Shaping a nanobody against a YdhG-like protein

The target is a YdhG-like domain-containing protein from Bacillota: MMKTEFKSVDQYIENCPPEQQAVLREVRKIIHDTIPEAQEKISYDMPTFELFGGNVIHFAANKAHLGIYPGAAAIVAFAEKLSVYKTTKGAIQIPYTEPLPKQLIEEITEFCAHEREEKYKNKKR

The binder starts as this nanobody, numbered sequentially: EVQLVESGGGLVQAGGSLRLSCVASGIIVEEYFLAWYRQPPGNERDWVATIVDDNINYADSVKGRFTVSRDNAKNTLYLQMNSLEPEDTATYYCWDEDDDIWGQGTLVTVSS

Structure prediction before any mutation:
């Protein structure tokens, strides 16, 4: 992958190898449709969705897998459903050889958006 | 309890090199979303680099000069800084994004 600071998710995807672009567009659409009010941006040189001025979820292309980075709380909350994937504290690894788990990604995205909203409400008190 | 302890800062002449260490406890550096930030004197903290999964990303100002790595046996995150410039003068922090925990920082001073 060519080193650059991307200014948009479109630019990020277009600079990825063509064989990765379909899965990136697919995960982007799943997340967007789940939280259509979120803003897309680039954070840490990765595609990111933002609500209430804070990051909700990131994703990125890796050599052999799509990485989804929803935050540690989401990975703990969905540990049982995620048991078929390799996970770390902050990362979910979905091999390019497997179809995206659309419903699971939707559920995780909703969880992350709710957590972001609750964090925002608590700061405004 | 998560703790991050940075070390390796010091005074170095422009063009020189330093390697910073961030020794972690309460987390496993291989499995975490970790970052290096720096705070130049009198300024806000600036993002330097991130490591998560197989992704290592750098701010444009340090690309090609700085390298992040891990030593899993020592549970340590490193920042190798080469071709240092006076503008790299700052307190460098490691950050655990997953727990929102910062280290205490290590001062790097680059003299001209």
């Amino acid at each position: 992958m060519m080193k650059t600071e991307f200014k948009s998710v479109d630019q990020y995807i277009e600079n990825c190898p063509p064989e990765q672009q379909a899965v990136l567009r697919e995960v982007r659409k799943i997340i967007h449709d789940t939280i259509p009010e979120a803003q897309e941006k680039i954070s840490y040189d990765m595609p990111t969705f933002e609500l209430f001025g804070g990051n909700v979820i990131h994703f990125a292309a890796n050599k052999a897998h799509l990485g989804i980075y929803p935050g540690a709380a989401a990975i703990v909350a969905f540990a049982e459903k995620l048991s078929v994937y390799k996970t770390t504290k902050g990362a979910i690894q979905i091999p390019y050889t497997e179809p995206l788990p659309k419903q699971l990604i939707e559920e995780i995205t909703e969880f992350c958006a709710h957590e972001r909203e609750e964090k925002y409400k608590n700061k405004k008190r | 309890e998560v703790q991050l302890v940075e070390s390796g800062g010091g005074l170095v002449q422009a063009g020189g090199s330093l390697r910073l260490s961030c020794v972690a406890s309460g987390i496993i550096v291989e499995e975490y979303f970790l970052a290096w930030y720096r705070q130049p004197p009198g300024n806000e903290r600036d993002w330097v680099a991130t490591i998560v999964d197989d992704n290592i990303n750098y701010a444009d100002s340090v690309k090609g000069r700085f390298t992040v790595s891990r030593d899993n046996a020592k549970n340590t995150l490193y920042l190798q800084m080469n071709s240092l410039e006076p503008e790299d003068t700052a307190t460098y922090y490691c950050w655990d994004e997953d727990d929102d925990i910062w280290g205490q920082g290590t001062l790097v001073t680059v003299s001209s």

The site spans target strand residues Met46, His58, His65, Tyr69 and Gln93, and loop residues including Tyr44, Asp45, Asn62, Thr88 and Lys89. All structures and binding effects here are computed, and only experiments could confirm them. Each trial mutates the parent, the best design so far, which stays in place unless beaten.

What happens in trial 1, when CDR2 Asp53 goes to Asn?

Prediction: Affinity is far lower. Asp53 hydrogen bonds to target Asn62, His65, Tyr69 and Gln93, while the variant cannot be placed reliably. Asn removes the charge and swaps an acceptor for a donor, which may upset this network.

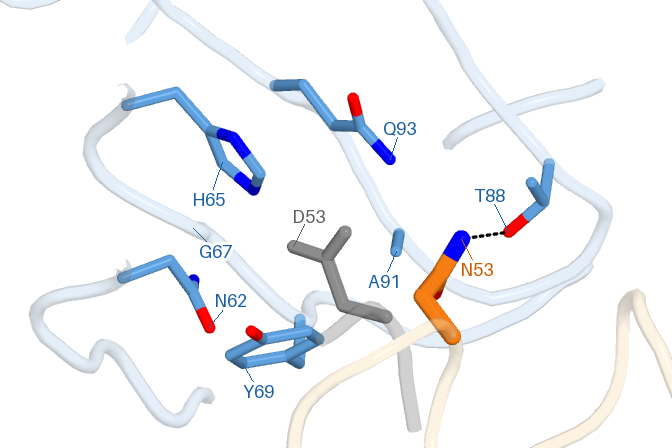
Asp53 to Asn, with the old side chain gray, the new one orange, and target residues including Asn62, His65 and Tyr69 blue. Each close-up shows one of several predicted models, with close polar atoms joined by dashes; the discussion ignores those that don't recur across predictions.

Trial 2 combines Asp53 to Gly and Asn57 to Asp in CDR2 with Asp98 to Glu and Asp99 to Thr in CDR3. How does it fare?

Prediction: Binding is greatly diminished, with no dependable pose. Gly cannot make Asp53's side-chain bonds, and Thr cannot keep Asp99's salt bridge to target Lys89, but no mutation is isolated.

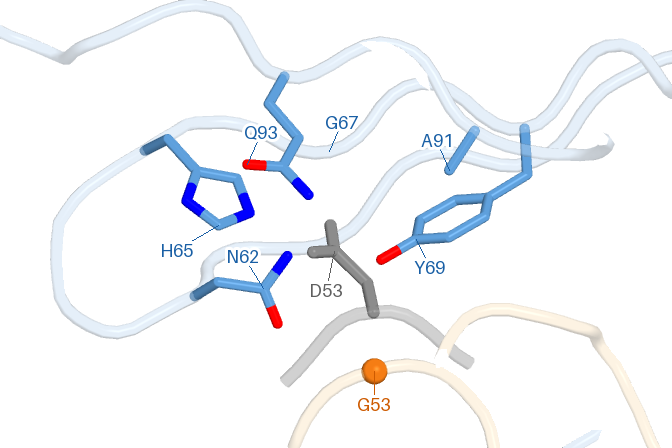
Asp53 to Gly near target Asn62, His65 and Gln93.

What does CDR2 Asn55 to Leu do in trial 3?

Prediction: Affinity is higher, and this becomes the parent. Asn55 hydrogen bonded to target Asn62 and Tyr69, whereas Leu simply rests against Asn62. Exposed hydrogen bonds compete with water, so nonpolar contact may be worth more here.

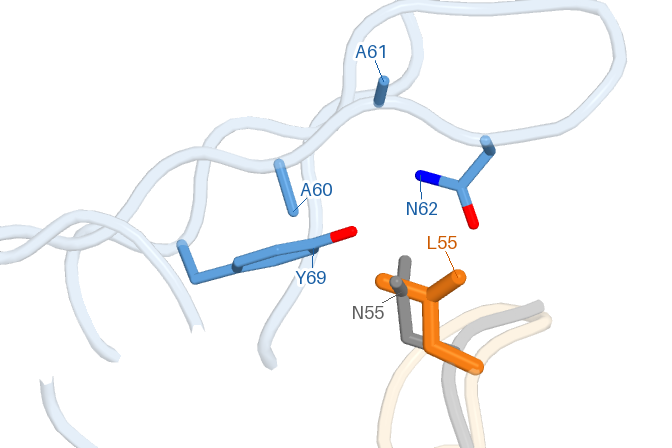
Asn55 to Leu beside target Asn62 and Tyr69.

Where do the CDR2 mutations Thr50 to Asn, Asp53 to Gly, Asp54 to Tyr and Leu55 to Gly lead in trial 4?

Prediction: The variant is far inferior by the score, and its placement is uncertain. The glycines remove side chains that met target Asn62 and its neighbors and may loosen the loop, though any of the mutations could contribute.

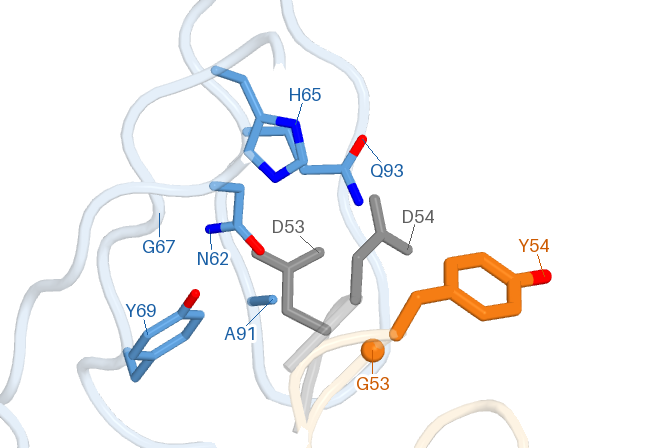
Asp53 to Gly and Asp54 to Tyr, overlaid on the parent's pose near target Asn62 and His65.

Trial 5 takes Tyr32 to Asp and Phe33 to Trp in CDR1, and Val52 to Ile and Asp54 to Glu in CDR2. What follows?

Prediction: The set boosts binding and is carried forward. Asp32 adds a salt bridge to target Lys89, which Tyr only touched. Trp33 keeps target Tyr44, Met46 and His58 but leaves Tyr69. Ile52 trades target Met46 for Ala91, and Glu54 trades a backbone bond to target Asn62 for contact with His65. The charge pair is a plausible contributor, though not isolated.

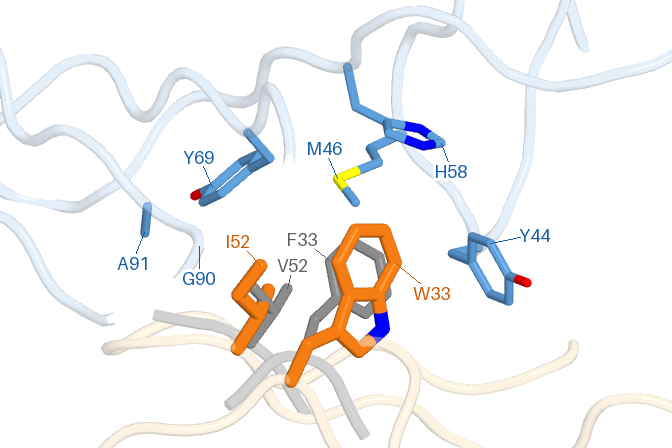
Phe33 to Trp and Val52 to Ile among target Tyr44, Met46, His58 and Tyr69.

How does CDR2 Asn57 to Lys compare in trial 6?

Prediction: Affinity is lower. Lys forms a salt bridge with target Asp45 but loses Asn's hydrogen bond to the backbone of target Tyr44. The short amide probably fits this loop better than a long, flexible chain.

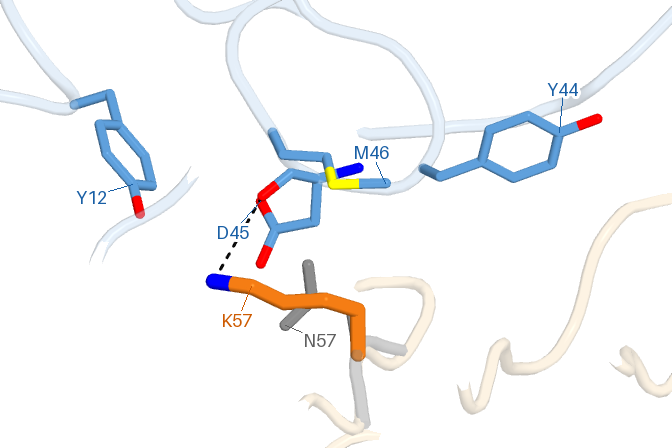
Asn57 to Lys beside target Tyr44 and Asp45.

What comes of CDR2 Asp53 to Leu in trial 7?

Prediction: Binding is about the same, so Asp stays. In this parent's model, Asp53 lies against target Thr88, Ala91 and Gln93, hydrogen bonding only to Gln93. Leu keeps contact with target Thr88 and Gln93, perhaps offsetting the lost bond. Charge here is evidently not essential in every background.

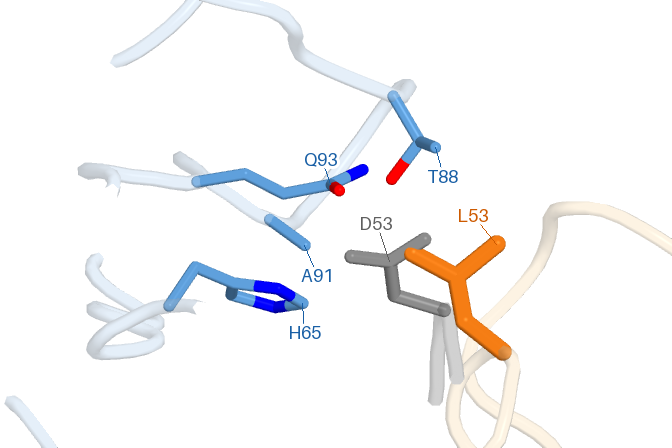
Asp53 to Leu near target Thr88 and Gln93.

What is the effect of CDR1 Trp33 to Ser in trial 8?

Prediction: The mutation diminishes binding. Trp covered target Tyr44, Met46 and His58, while Ser only grazes target Gly90. A small polar side chain likely leaves this largely nonpolar patch unfilled.

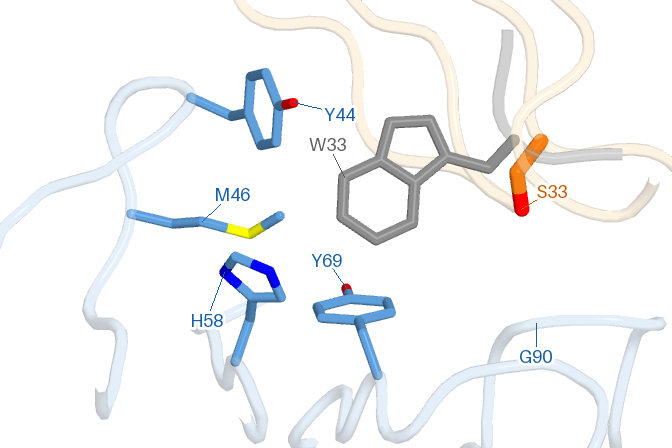
Trp33 to Ser facing target Tyr44, Met46 and His58.

Trial 9 joins Asp32 to Asn, Trp33 to Phe, Leu55 to Asn and CDR3 Glu97 to Tyr. Where does it land?

Prediction: It is roughly level with the parent and is set aside. Asn32 gives up the salt bridge to target Lys89, Phe33 keeps Trp's partners, and Asn55 hydrogen bonds to target Asn62 and Tyr69. Unlike Glu, Tyr97 reaches target Tyr44 and bonds to His58. Gains and losses may cancel.

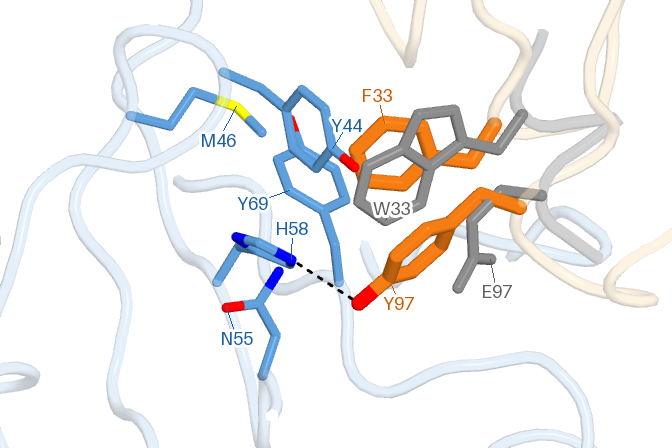
Trp33 to Phe and Glu97 to Tyr near target Tyr44, Met46 and His58.

What results in trial 10 from CDR1 Ile28 to Thr, CDR2 Ile56 to Glu, and CDR3 Glu97 to Tyr and Asp99 to Glu?

Prediction: This design is superior by the score and becomes the parent. Thr28 gains a backbone hydrogen bond to target Lys89, and Glu99 preserves the salt bridge there. Tyr97 brushes target His58, while position 56 still makes no lasting contact. The credit cannot be divided.

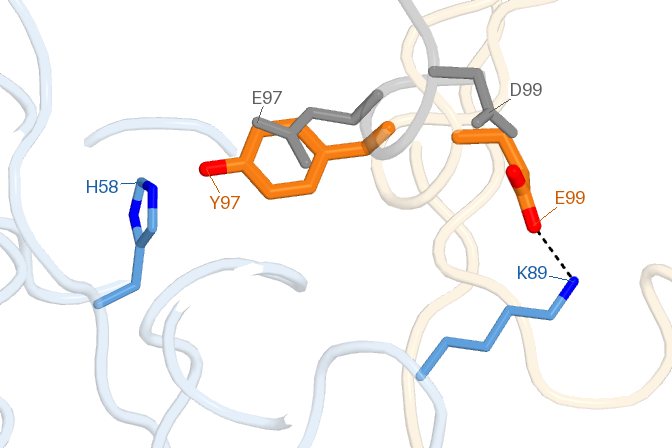
Asp99 to Glu and Glu97 to Tyr with target Lys89 and His58.

What does CDR1 Asp32 to Gln bring in trial 11?

Prediction: Affinity is much lower. Gln still touches target Lys89, but the salt bridge disappears, as does binder Thr28's bond to that lysine. The charge probably matters, and other mutations may have masked its loss in trial 9.

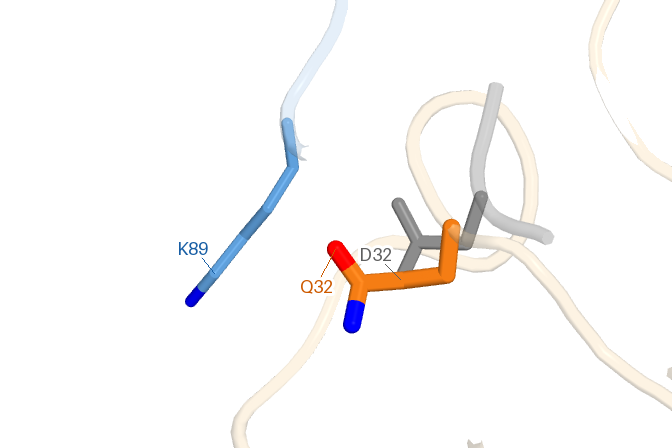
Asp32 to Gln beside target Lys89.

Trial 12 makes Asp53 to Asn and Leu55 to Asp in CDR2, and Asp98 to Glu and Glu99 to Tyr in CDR3. How does binding respond?

Prediction: It is sharply diminished, and the pose shifts. Asp53, which in this parent bonds to target Asn62, His65, Tyr69 and Gln93, loses that network as Asn. Tyr99 cannot form a salt bridge with target Lys89. Glu98's new bond to the backbone of target Gly90 apparently fails to compensate.

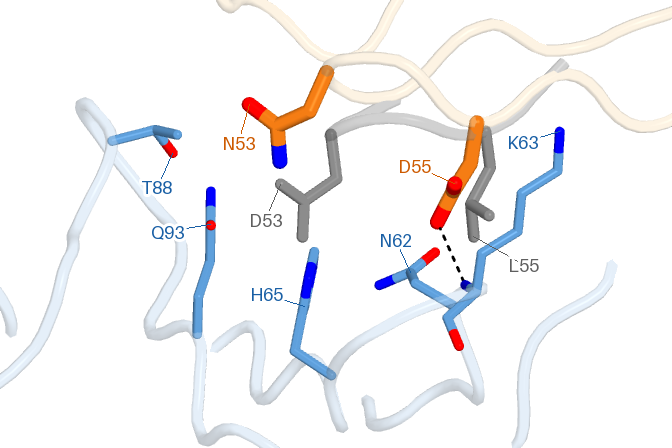
Asp53 to Asn and Leu55 to Asp near target Asn62 and His65, with the old binder overlaid on the new pose.

What about Thr28 to Ser and Asp32 to Asn in CDR1, with Thr50 to Ser and Asp53 to Ala in CDR2, in trial 13?

Prediction: The combination is inferior by the score. Ser28 and Asn32 lose the hydrogen bond and salt bridge to target Lys89, and Ala53 abandons the network around target His65. Ser50, like Thr, skims target Tyr44. Either weakened region could explain the drop.

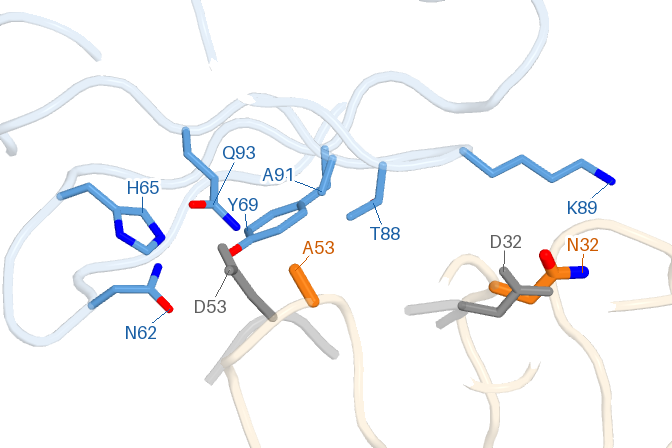
Asp53 to Ala and Asp32 to Asn near target His65, Gln93 and Lys89.

How does CDR2 Thr50 to Val fare in trial 14?

Prediction: Affinity is essentially unchanged, and Thr stays. Val replaces a hydroxyl with a methyl and sits more firmly against target Tyr44, while binder Thr28 and Asp53 lose bonds to target Lys89 and Asn62, respectively. The hydroxyl seems dispensable.

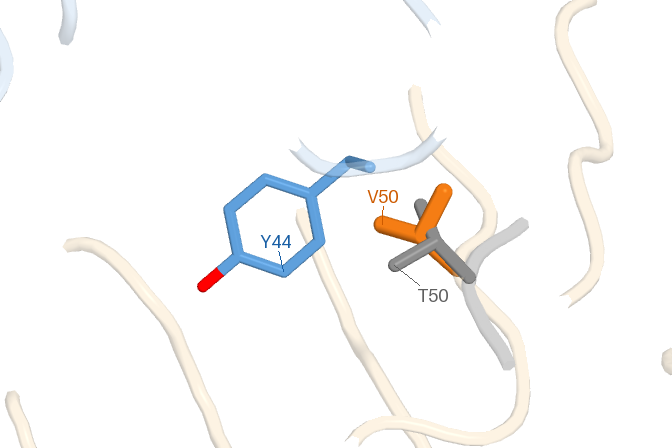
Thr50 to Val beside target Tyr44.

Trial 15 sets Glu54 to Val and Leu55 to Pro in CDR2, and Tyr97 to Leu and Asp98 to Asn in CDR3. What is the outcome?

Prediction: Affinity is far lower, and no trustworthy pose emerges. Glu54 had bonded to target Asn62 and Lys63, and Asp98 lay against target Lys89. Proline may distort CDR2, but the cause is unresolved.

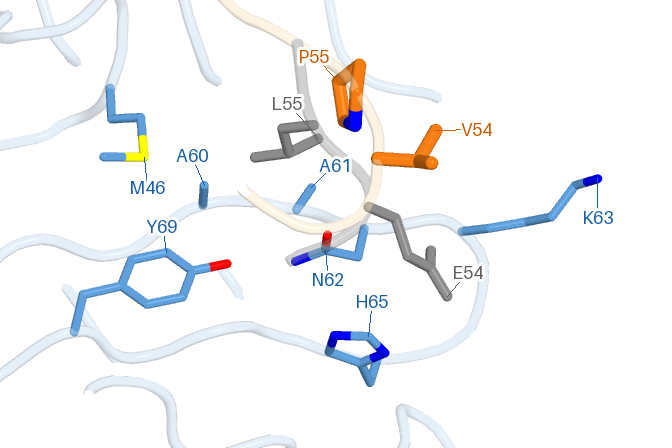
Glu54 to Val and Leu55 to Pro, overlaid on the parent's pose near target Asn62, Lys63 and His65.

What happens with CDR1 Trp33 to Phe alone in trial 16?

Prediction: The two are comparable by the score, so Trp remains. Phe keeps target Tyr44 and Met46 while releasing His58 and Tyr69. Given the result with Ser, an aromatic ring over the first pair may be what counts.

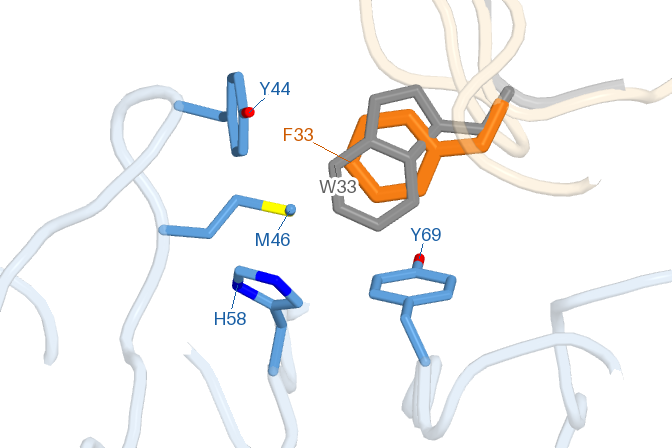
Trp33 to Phe among target Tyr44, Met46, His58 and Tyr69.

Trial 17 has CDR1 Glu31 to Asp, plus Glu54 to Asp, Leu55 to Asn and Asn57 to Tyr in CDR2. How does it compare?

Prediction: These mutations strongly diminish binding. The shorter acids retreat, Asp31 from target Thr88 and Asp54 from target Asn62 and His65. Tyr57 loses the bond to the backbone of target Tyr44. Asn55 bonds to target Ala61 and Asn62, apparently without making up the difference.

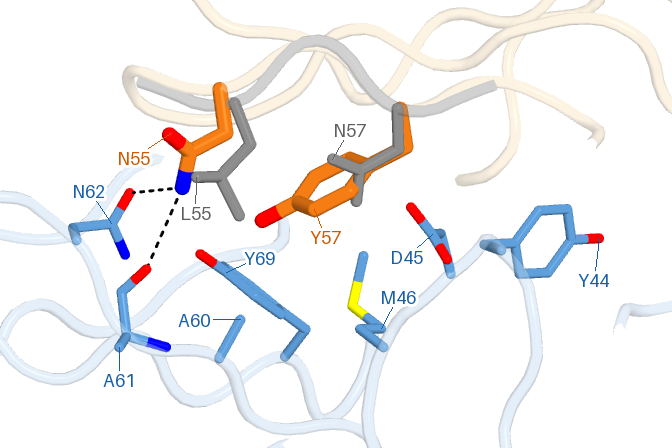
Asn57 to Tyr and Leu55 to Asn near target Tyr44, Asp45 and Asn62.

What do the reversions Thr28 to Ile, Ile52 to Val and Leu55 to Asn do alongside CDR3 Glu99 to Asn in trial 18?

Prediction: Affinity ends up much lower. Val52 keeps target Met46 and Tyr69, and Asn55 bonds to target Asn62. Ile28 and Asn99 forfeit a hydrogen bond and a salt bridge to target Lys89, a likely but unproven cause.

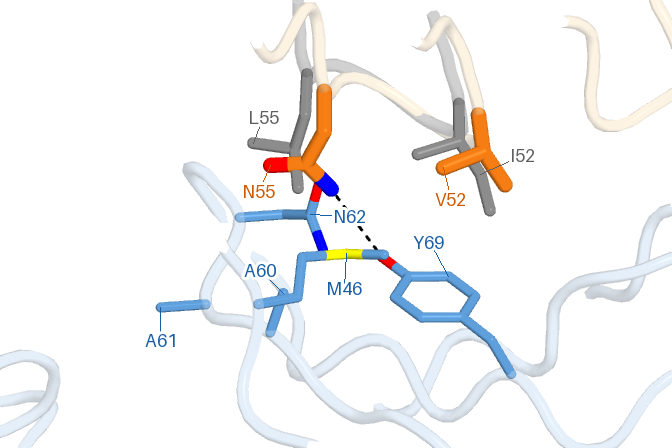
Leu55 to Asn and Ile52 to Val near target Met46, Asn62 and Tyr69.

Where do Thr28 to Val, Leu55 to Gln, Asn57 to His and Asp98 to Asn, spread over all three CDRs, leave trial 19?

Prediction: It is far inferior by the score. Gln55 adds bonds to target Ala61 and Asn62, and Asn98 to target Ala72. However, Val28 leaves target Lys89, His57 loses the bond to target Tyr44, and a negative charge near Lys89 is gone. New contacts need not outweigh those they replace.

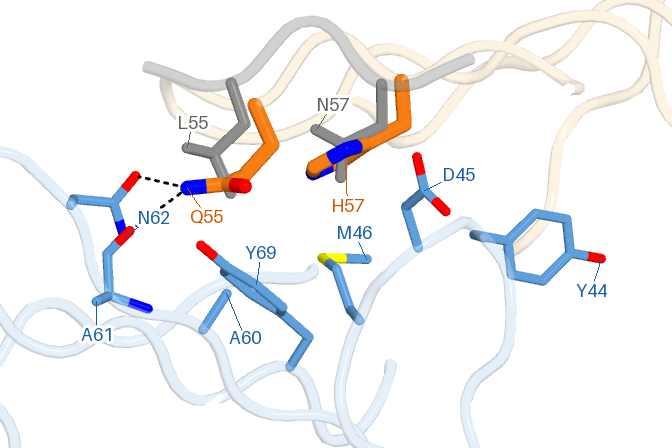
Leu55 to Gln and Asn57 to His near target Tyr44, Ala61 and Asn62.

The overall best comes from trial 10, carrying the mutations of trials 3 and 5 too, and its predicted affinity is far higher than the start's: EVQLVESGGGLVQAGGSLRLSCVASGITVEEDWLAWYRQPPGNERDWVATIIDELENYADSVKGRFTVSRDNAKNTLYLQMNSLEPEDTATYYCWDYDEDIWGQGTLVTVSS

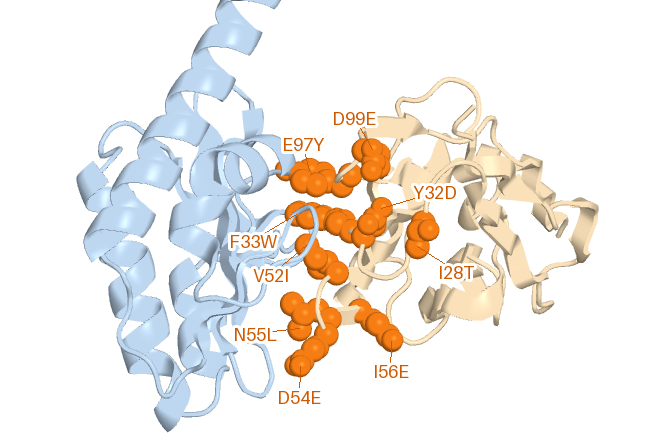
The final complex, with the target pale blue, the binder pale orange and mutated side chains as orange spheres.

The predictions favor acidic side chains around target Lys89, especially binder Asp32, supported by Asp98 and Glu99, which were only tested in combinations. Over target Tyr44 and Met46 they favor Trp or Phe at binder position 33, flanked by framework Tyr37 and Trp47 and by Ile52. In CDR2 they favor Asp53 toward target Asn62, His65, Tyr69 and Gln93, although Leu was tolerated in one parent, along with nonpolar Leu55 and compact Asn57 against the target backbone.

They disfavor neutralizing binder position 32, shrinking 33 to Ser, putting Asn at 53, and lengthening 57, even when that adds a salt bridge.